Researcher: The target is the N-terminal domain-containing protein from Sulfurimonas sp., and the binder is a nanobody, with each chain numbered straight through from its first residue.
Target: MQTQNNNTTEQRHYRKTVIELYTEAVDKVTSSRLSAQQVSASGNNFTGLNNNILANAQKELGYKSNVWFTEKQMQEQNLVQIDEDNYGVILFSTYLKDIEGTNRKEKALRFYKVFNKDALETIPL
Starting nanobody: QVQLQESGGGLVQAGGSLRLSCAASGTTSGIIWMGWYRQAPGKERELVASIRSGGTTNYADSVKGRFTISRDNAKNTVYLQMNSLKPEDTAVYYCAVVAPTRYNPYVKARYWGQGTQVTVSS

A model of the two together, with the target as the first chain:
Amino acid sequence: MQTQNNNTTEQRHYRKTVIELYTEAVDKVTSSRLSAQQVSASGNNFTGLNNNILANAQKELGYKSNVWFTEKQMQEQNLVQIDEDNYGVILFSTYLKDIEGTNRKEKALRFYKVFNKDALETIPL
Amino acid sequence: QVQLQESGGGLVQAGGSLRLSCAASGTTSGIIWMGWYRQAPGKERELVASIRSGGTTNYADSVKGRFTISRDNAKNTVYLQMNSLKPEDTAVYYCAVVAPTRYNPYVKARYWGQGTQVTVSS
């Protein structure tokens, strides 16, 4: 989608929105059909689209672990990336967002990143 | 992104000394850990010495009492003073730091230098 703003329009044209990222993830999951169970660092099962996104990532990237950490969980456990070029895997969630000028809320989509246990290490001694 | 430049390697006789330096440049705020690894031919890379932002140091048993790690925060430089060198200290020495990534200040990564050769002859 192209913006009508100033001289940065072409750069914005190449930036992906949350909806574009979501659509790409759905297409990939649908074509691969991988669904092996994935688990959060807190021990909870991932479900639905997010689980299948991670099942695909695990296979494609060759990870042995099915455990994934959020950025916050990495901070809490003093974990760092082994490779700075590992940007993690994008997952999706919804939240309630205020409709400006009203007392109503609407669902909105956000993304967040998780990192496989095999891509992380404890801060070295 | 952090860039690391090692210097100070070379050839030295057993019992001699060398001082390695590693200067960090780029996004150096938020470095929480600096250290030296080494890798001898046919062996896995091993941690030799480290220093945390709070000043706490750690050493491999094989170098305790002979090597000293220090840092100059103003220059973003870490040093490894290597005394009483032995032939088994021969290796490529790598500087490493833990610092925030360029794209996310809440995510940290380990960054590597290119290495400097240390050769200790009998």
């Amino acid at each position: 989608m192209q913006t009508q703003n100033n001289n940065t329009t072409e750069q914005r044209h190449y930036r992906k929105t949350v909806i574009e990222l979501y659509t790409e993830a759905v297409d990939k999951v649908t074509s691969s059909r991988l669904s092996a169970q994935q688990v959060s660092a807190s021990g909870n099962n991932f479900t639905g689209l997010n689980n299948n996104i991670l099942a695909n990532a695990q296979k494609e990237l060759g990870y042995k672990s099915n455990v994934w950490f959020t950025e916050k969980q990495m901070q809490e456990q003093n974990l760092v990336q082994i490779d700075e070029d590992n940007y993690g895997v994008i997952l999706f969630s919804t939240y309630l967002k205020d409709i400006e000028g009203t007392n109503r809320k609407e669902k909105a989509l956000r993304f967040y990143k998780v990192f496989n246990k095999d891509a992380l290490e404890t801060i070295p001694l | 992104q952090v860039q690391l430049q090692e210097s100070g390697g070379g050839l030295v006789q057993a019992g001699g000394s060398l001082r390695l330096s590693c200067a960090a440049s780029g996004t150096t705020s938020g470095i929480i850990w600096m250290g030296w690894y080494r890798q001898a031919p046919g062996k896995e890379r091993e941690l030799v010495a480290s220093i945390r932002s709070g000043g706490t140091t750690n050493y491999a048993d094989s170098v305790k009492g002979r090597f000293t790690i220090s840092r100059d925060n103003a220059k973003n430089t870490v040093y490894l003073q290597m005394n009483s060198l032995k032939p088994e200290d021969t290796a490529v020495y790598y500087c490493a730091v833990v610092a925030p990534t360029r794209y996310n200040p809440y995510v940290k990564a380990r960054y590597w230098g290119q290495g400097t050769q240390v050769t200790v002859s009998s």
Every structure and binding effect discussed here comes from computation; none has been measured.

Researcher: Trial 1 makes three substitutions: S50->I in CDR2, and V107->K and A109->R in CDR3. How does it fare?

Modeller: It is far inferior by the score, so the running best remains the starting design. There, S50 hydrogen-bonds to the backbone of the target's L125, V107 lies against the target's E71 and Q81, and A109 sits on its E84. The variant has no reliable predicted placement. One likely factor is that isoleucine's side chain cannot hydrogen-bond as serine's does.

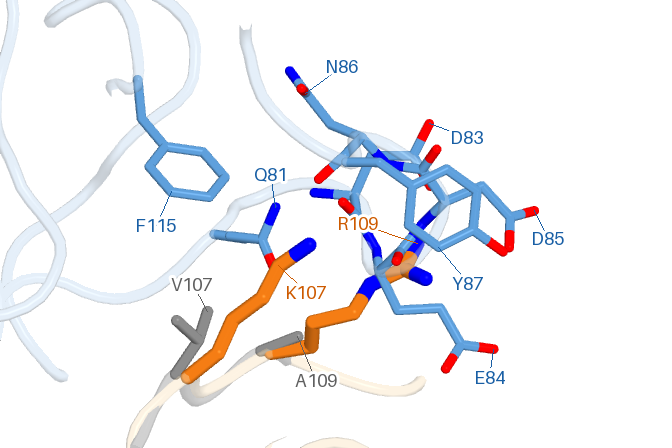
V107->K and A109->R near the target's Q81, E84 and Y87, laid onto the earlier design's pose, with the old side chains gray, the new ones orange and the target's residues blue. Dashes in these pictures mark polar contacts in a single prediction; the description keeps to bonds found in a majority of the models.

Researcher: Trial 2 returns to the starting design and tries W33->Y in CDR1, N58->V in CDR2 and Y106->N in CDR3.

Modeller: That combination is computed to be unfavorable, and it is not kept. W33 covers the target's I123 and P124 and hydrogen-bonds to the backbone of P124. N58 touches L125, while the backbone of Y106 bonds to Q75. None of this can be traced in the variant, whose pose is unreliable. Tyrosine is aromatic but smaller than tryptophan, so it may cover less of the target's nonpolar end.

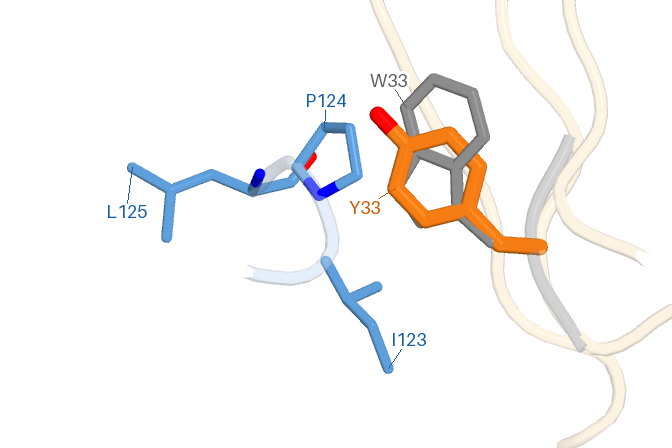
W33->Y beside the target's I123, P124 and L125, laid onto the earlier design's pose.

Researcher: Trial 3 places two leucines in CDR3: Y106->L and R110->L.

Modeller: It is superior by the score, and both substitutions enter the running best. R110 gives up a salt bridge with the target's E121, but L110 rests on V80, E121 and I123 and keeps the paired backbone hydrogen bonds with Q81. L106 only grazes Q75, losing a backbone bond. Elsewhere, R52 gains contact with L125 as S50 and N58 lose theirs, and W112 bonds to the backbone of I82. Leucine probably suits the nonpolar V80 and I123 better than a charged arginine does.

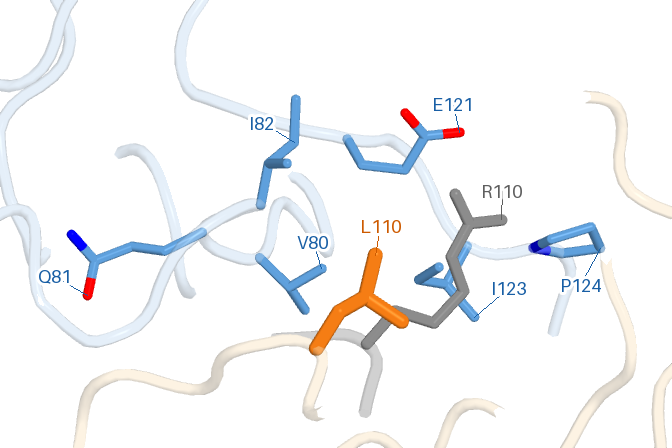
R110->L among the target's V80, Q81, E121 and I123.

Researcher: Trial 4 builds on that with Y103->V and A109->Y, both in CDR3.

Modeller: The pair is far inferior by the score and is dropped. In the running best, Y103 hydrogen-bonds to the target's Q81 and stacks against its Y87, while A109 nestles against Q81 and E84. With the substitutions, no trustworthy pose emerges. Valine has neither the ring nor the hydroxyl of tyrosine, which could account for part of the loss.

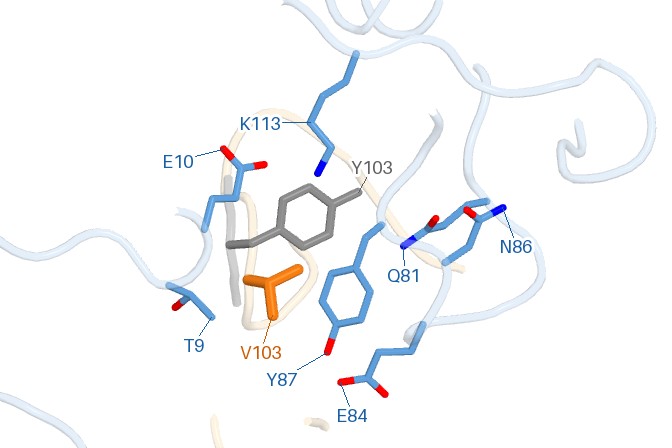
Y103->V near the target's Q81, N86, Y87 and K113.

Researcher: Trial 5 changes three CDR3 positions: R102->N, N104->R and L106->Y, the last restoring the starting residue.

Modeller: This one is computed to be unfavorable, so the running best stands. R104 does form a salt bridge with the target's E71, replacing N104's hydrogen bond, and Y106 recovers its backbone bond to Q75. Y103 also gains a bond to the backbone of N86. Against that, R102's light contacts with T9 and E84 vanish, K108 leaves V80, and Y111 loses its hydrogen bond to E84. Perhaps the added charge attraction does not repay those losses.

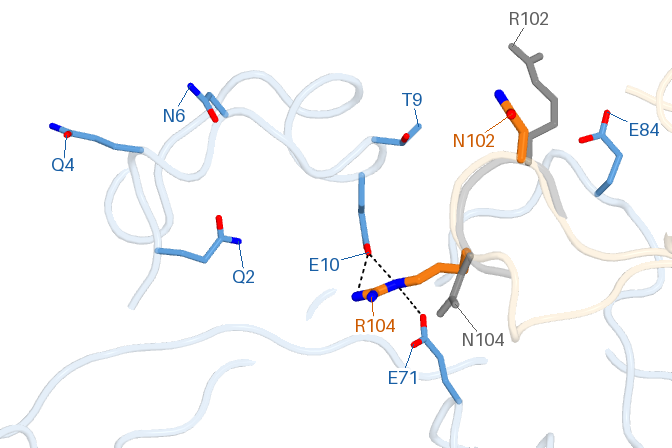
N104->R and R102->N near the target's T9, E71 and E84.

Researcher: Trial 6 combines W33->F in CDR1, N58->Y in CDR2 and L110->T in CDR3.

Modeller: By the score it is far inferior, and nothing carries forward. W33 lies on the target's I123, N58 makes only slight contact with P124, and L110 covers V80, E121 and I123 while its backbone pairs with Q81. The variant's placement is too uncertain to compare. Threonine is shorter and more polar than leucine, so it probably covers that nonpolar patch less well.

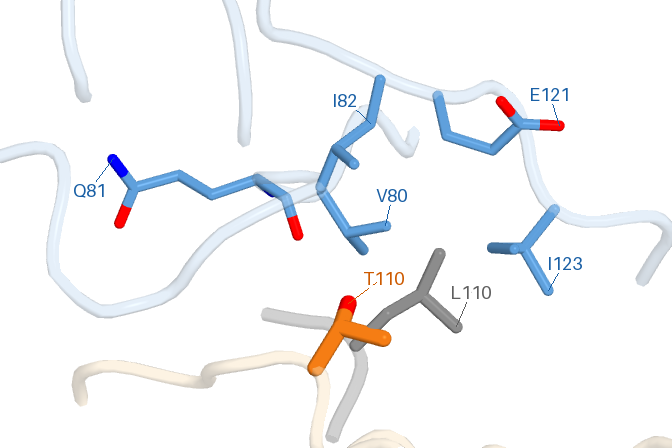
L110->T beside the target's V80, Q81, E121 and I123, laid onto the earlier design's pose.

Researcher: Trial 7 stays in CDR3, with Y103->V, N104->K and Y111->N.

Modeller: The result is computed to be strongly unfavorable, and the running best is unchanged. Y103 contacts the target's Q81 and Y87, N104 hydrogen-bonds to E71, and Y111 both bonds to and lies against E84. No dependable pose replaces them. Losing two aromatic rings at once may strip away much of the contact, though the trial cannot separate the three substitutions.

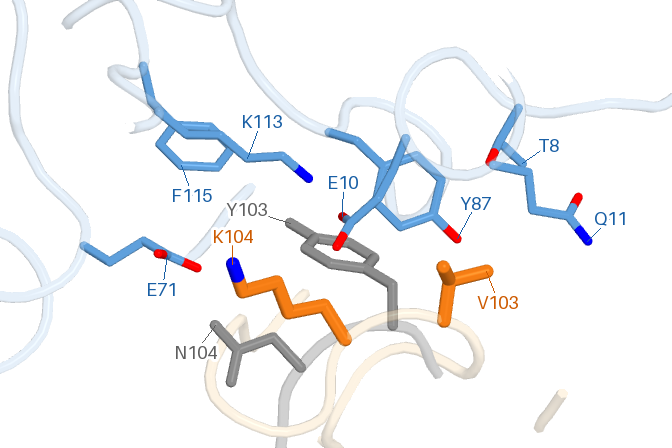
Y103->V and N104->K near the target's E71, Y87, K113 and F115.

Researcher: Trial 8 tests N104->G and K108->Y in CDR3.

Modeller: Far inferior by the score, so neither is retained. N104's hydrogen bond to the target's E71 is at stake, as are K108's contact with V80 and its paired backbone bonds with Q81. The model finds no convincing arrangement for the variant. Glycine has no side chain with which to bond to E71, a plausible contributor.

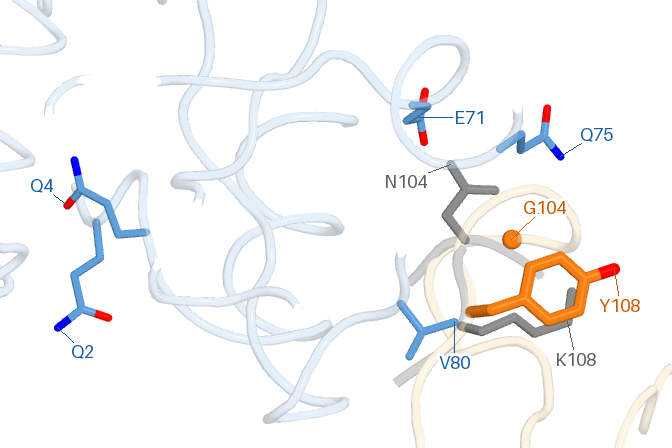
K108->Y and N104->G near the target's E71, Q75 and V80.

Researcher: Trial 9 pairs V98->N with N104->L, again in CDR3.

Modeller: It is inferior by the score, and the running best holds. N98 still rests on the target's I123, as V98 does. L104 touches E71 but no longer hydrogen-bonds to it. Y103 also loses its bond to Q81, and K108 its contact with V80. A nonpolar leucine is probably a poor partner for the acidic E71.

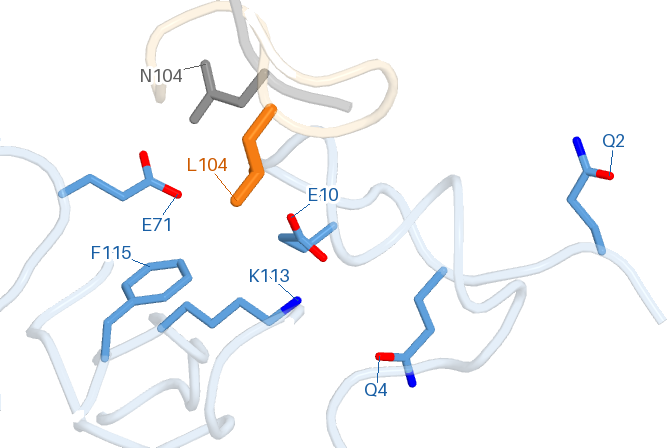
N104->L near the target's E71, K113 and F115.

Researcher: Trial 10 takes W33->L in CDR1 and Y103->F in CDR3.

Modeller: These are computed to be highly unfavorable together and go no further. W33 lies over the target's I123; Y103 bonds to Q81 and stacks on Y87. The variant's pose cannot be relied on. Phenylalanine keeps the ring but lacks the hydroxyl, so the Q81 bond may matter as well as the stacking.

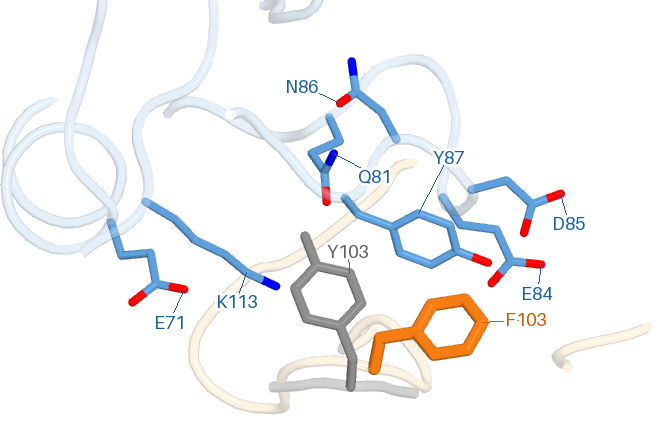
Y103->F near the target's Q81, N86, Y87 and K113.

Researcher: Trial 11 makes K108->S and L110->Q in CDR3.

Modeller: The score puts it far inferior, leaving the running best alone. K108 covers the target's V80, L110 covers V80, E121 and I123, and both pair with Q81 through their backbones. No reliable pose survives the change. Glutamine's polar end is likely a poorer match than leucine for V80 and I123.

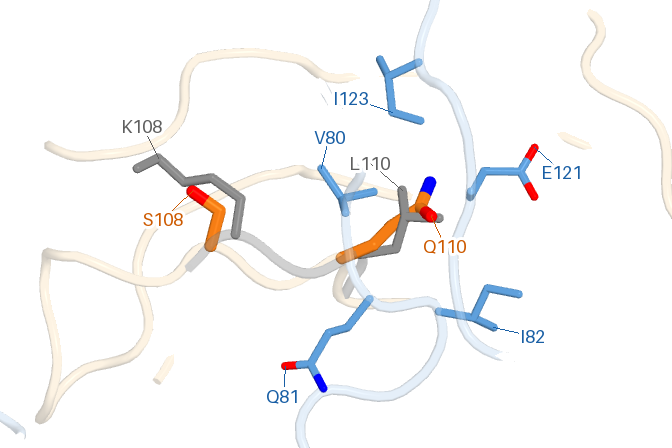
L110->Q and K108->S near the target's V80, Q81 and I123, laid onto the earlier design's pose.

Researcher: Trial 12 spans two loops: G54->D in CDR2, with T101->V and N104->S in CDR3.

Modeller: It is superior by the score, and all three join the running best. S104 keeps the hydrogen bond to the target's E71, being small and polar like asparagine. D54 has no steady contact, and V101 merely brushes E84. S50 again bonds to the backbone of L125, N58 touches L125, and Y103 bonds to the backbone of N86. In exchange, L47 leaves P124, R52 leaves L125 and V98 leaves I123. These mixed shifts do not show which substitution helps.

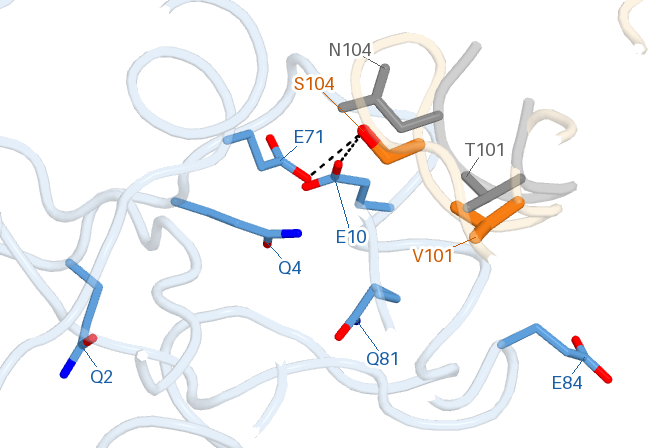
N104->S and T101->V near the target's E71, Q81 and E84.

Researcher: Trial 13 alters CDR3 with R102->L, S104->G and V107->P.

Modeller: Far inferior by the score; the running best stays put. The whole pose shifts. R102's hydrogen bond to the target's Y87 and S104's to E71 both disappear, and P107 keeps E71 but loses F115. S50, R52 and Y103 lose bonds to L125, P124 and Q81 respectively, despite new contacts from L47 and V98. Neither leucine nor glycine has a side chain able to replace the lost hydrogen bonds, which may contribute.

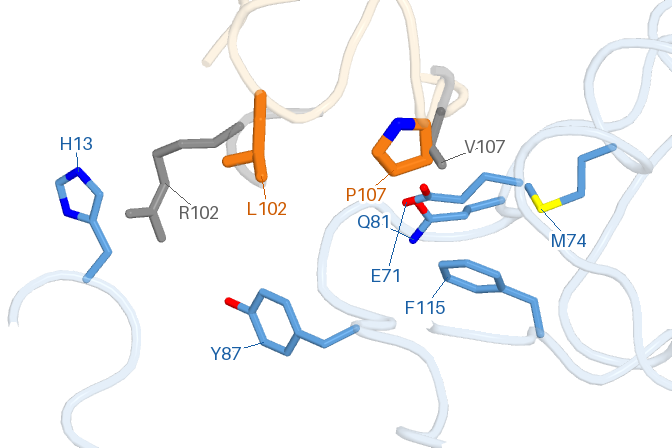
V107->P and R102->L near the target's E71, M74, Y87 and F115.

Researcher: Trial 14 brings R52->K in CDR2, with A99->G and Y103->H in CDR3.

Modeller: The set is computed to be favorable and becomes the running best. H103 keeps its hydrogen bonds to the target's Q81 and the backbone of N86, adds side-chain and backbone bonds to K113, and still lies on Y87 and F115. K52 bonds to the backbone of L125 and rests on that residue, where R52 bonded to the backbone of P124. G99 has no steady contact. Q1, W33 and V98 gain contacts with E84, L125 and I123, while S50 and N58 lose L125. Histidine is both aromatic and polar, which probably suits this mixed site.

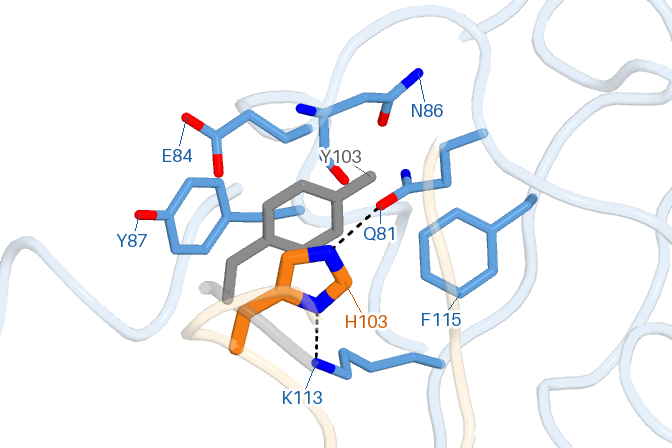
Y103->H among the target's Q81, N86, Y87, K113 and F115, with the old binder laid onto the new pose.

Researcher: Trial 15 tries V98->Y, R102->S and L106->R in CDR3.

Modeller: It is far inferior by the score and is set aside. V98 rests on the target's I123, L106 on E71, and R102 has no steady contact. The variant yields no dependable pose. Tyrosine is much bulkier than valine and may crowd the site; an arginine near acidic E71 looks reasonable on charge, so the contacts leave the result partly unexplained.

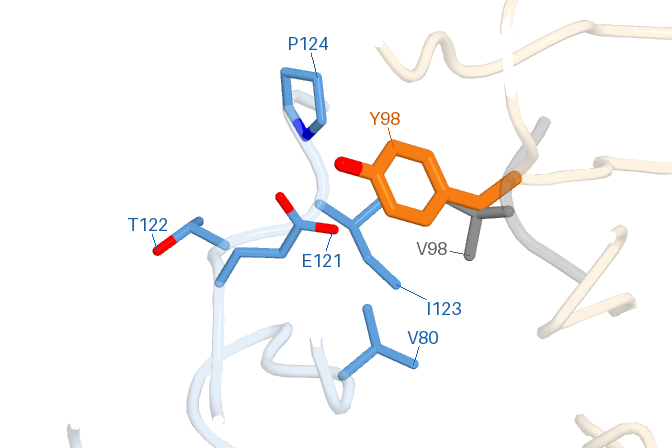
V98->Y near the target's V80, E121, I123 and P124.

Researcher: Trial 16 also works in CDR3: S104->F, A109->V and L110->P.

Modeller: That trio is computed to be very unfavorable, so the running best persists. S104 hydrogen-bonds to the target's E71, A109 sits on Q81 and E84, and L110 touches I123 while its backbone pairs with Q81. The prediction offers no firm replacement. Phenylalanine cannot make serine's side-chain hydrogen bond, one probable cost.

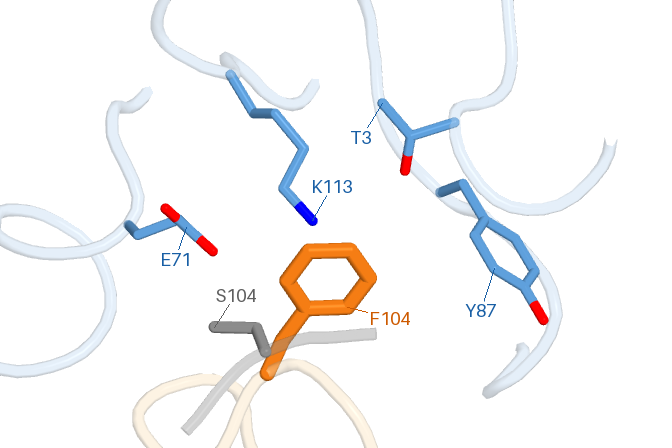
S104->F near the target's E71, Y87 and K113, laid onto the earlier design's pose.

Researcher: Trial 17 substitutes H103->V, V107->Y and A109->H, all in CDR3.

Modeller: Far inferior by the score, and none is kept. H103 bonds to the target's Q81, K113 and the backbone of N86; V107 covers E71, M74, Q81 and F115; A109 meets Q81 and E84. The variant's pose is unreliable. Valine cannot supply histidine's side-chain hydrogen bonds, which may explain some of the loss.

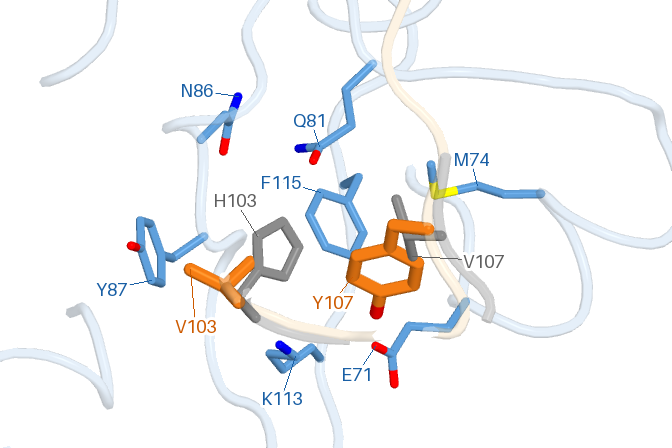
H103->V and V107->Y near the target's E71, M74, Q81, K113 and F115, laid onto the earlier design's pose.

Researcher: Which design is best overall, and what does it carry?

Modeller: The design from trial 14 is best, and far superior to the start by the score, though its predicted interface is only moderately confident. It carries R52->K, G54->D, A99->G, T101->V, Y103->H, N104->S, Y106->L and R110->L.
Final nanobody: QVQLQESGGGLVQAGGSLRLSCAASGTTSGIIWMGWYRQAPGKERELVASIKSDGTTNYADSVKGRFTISRDNAKNTVYLQMNSLKPEDTAVYYCAVVGPVRHSPLVKALYWGQGTQVTVSS

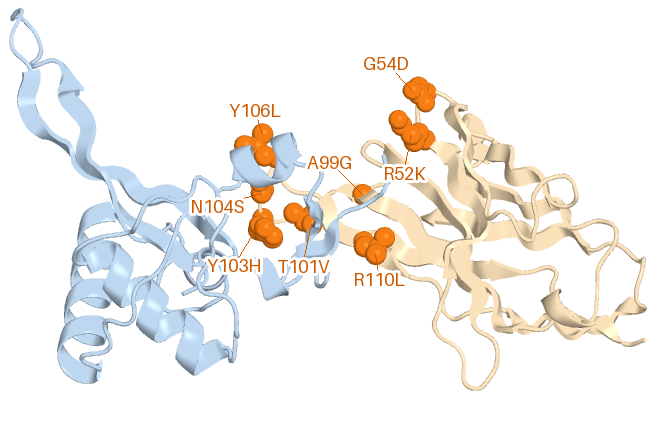
The whole final complex, with the target pale blue, the nanobody pale orange and the side chains that differ from the start shown as orange spheres.

Researcher: So what does this target want from a binder?

Modeller: The predictions favor a CDR3 that mixes polar and nonpolar contacts. Position 103 needs an aromatic side chain that can also hydrogen-bond: tyrosine serves, histidine sits in the best design, and valine or phenylalanine appears only in losing trials. Position 104 favors a small polar residue, asparagine or serine, facing the target's E71; glycine, leucine, phenylalanine and even lysine or arginine all lose there. Leucine is favored at 110, against V80 and I123, over arginine, threonine, glutamine or proline.

Around these, the predictions favor keeping W33 over the target's I123 to L125 end, V107 near E71 and F115, and small A109 beside Q81 and E84, where every larger residue tried loses. K108 and Y111 are also best left alone, and K52 works in the final design.

What to avoid, then, is trading away side-chain hydrogen bonds at 103 and 104, putting polar groups at 110, adding bulk at 109, or counting on a new salt bridge to pay for lost contacts. Every trial combines substitutions, so each of these preferences is a pattern across trials, not an isolated effect.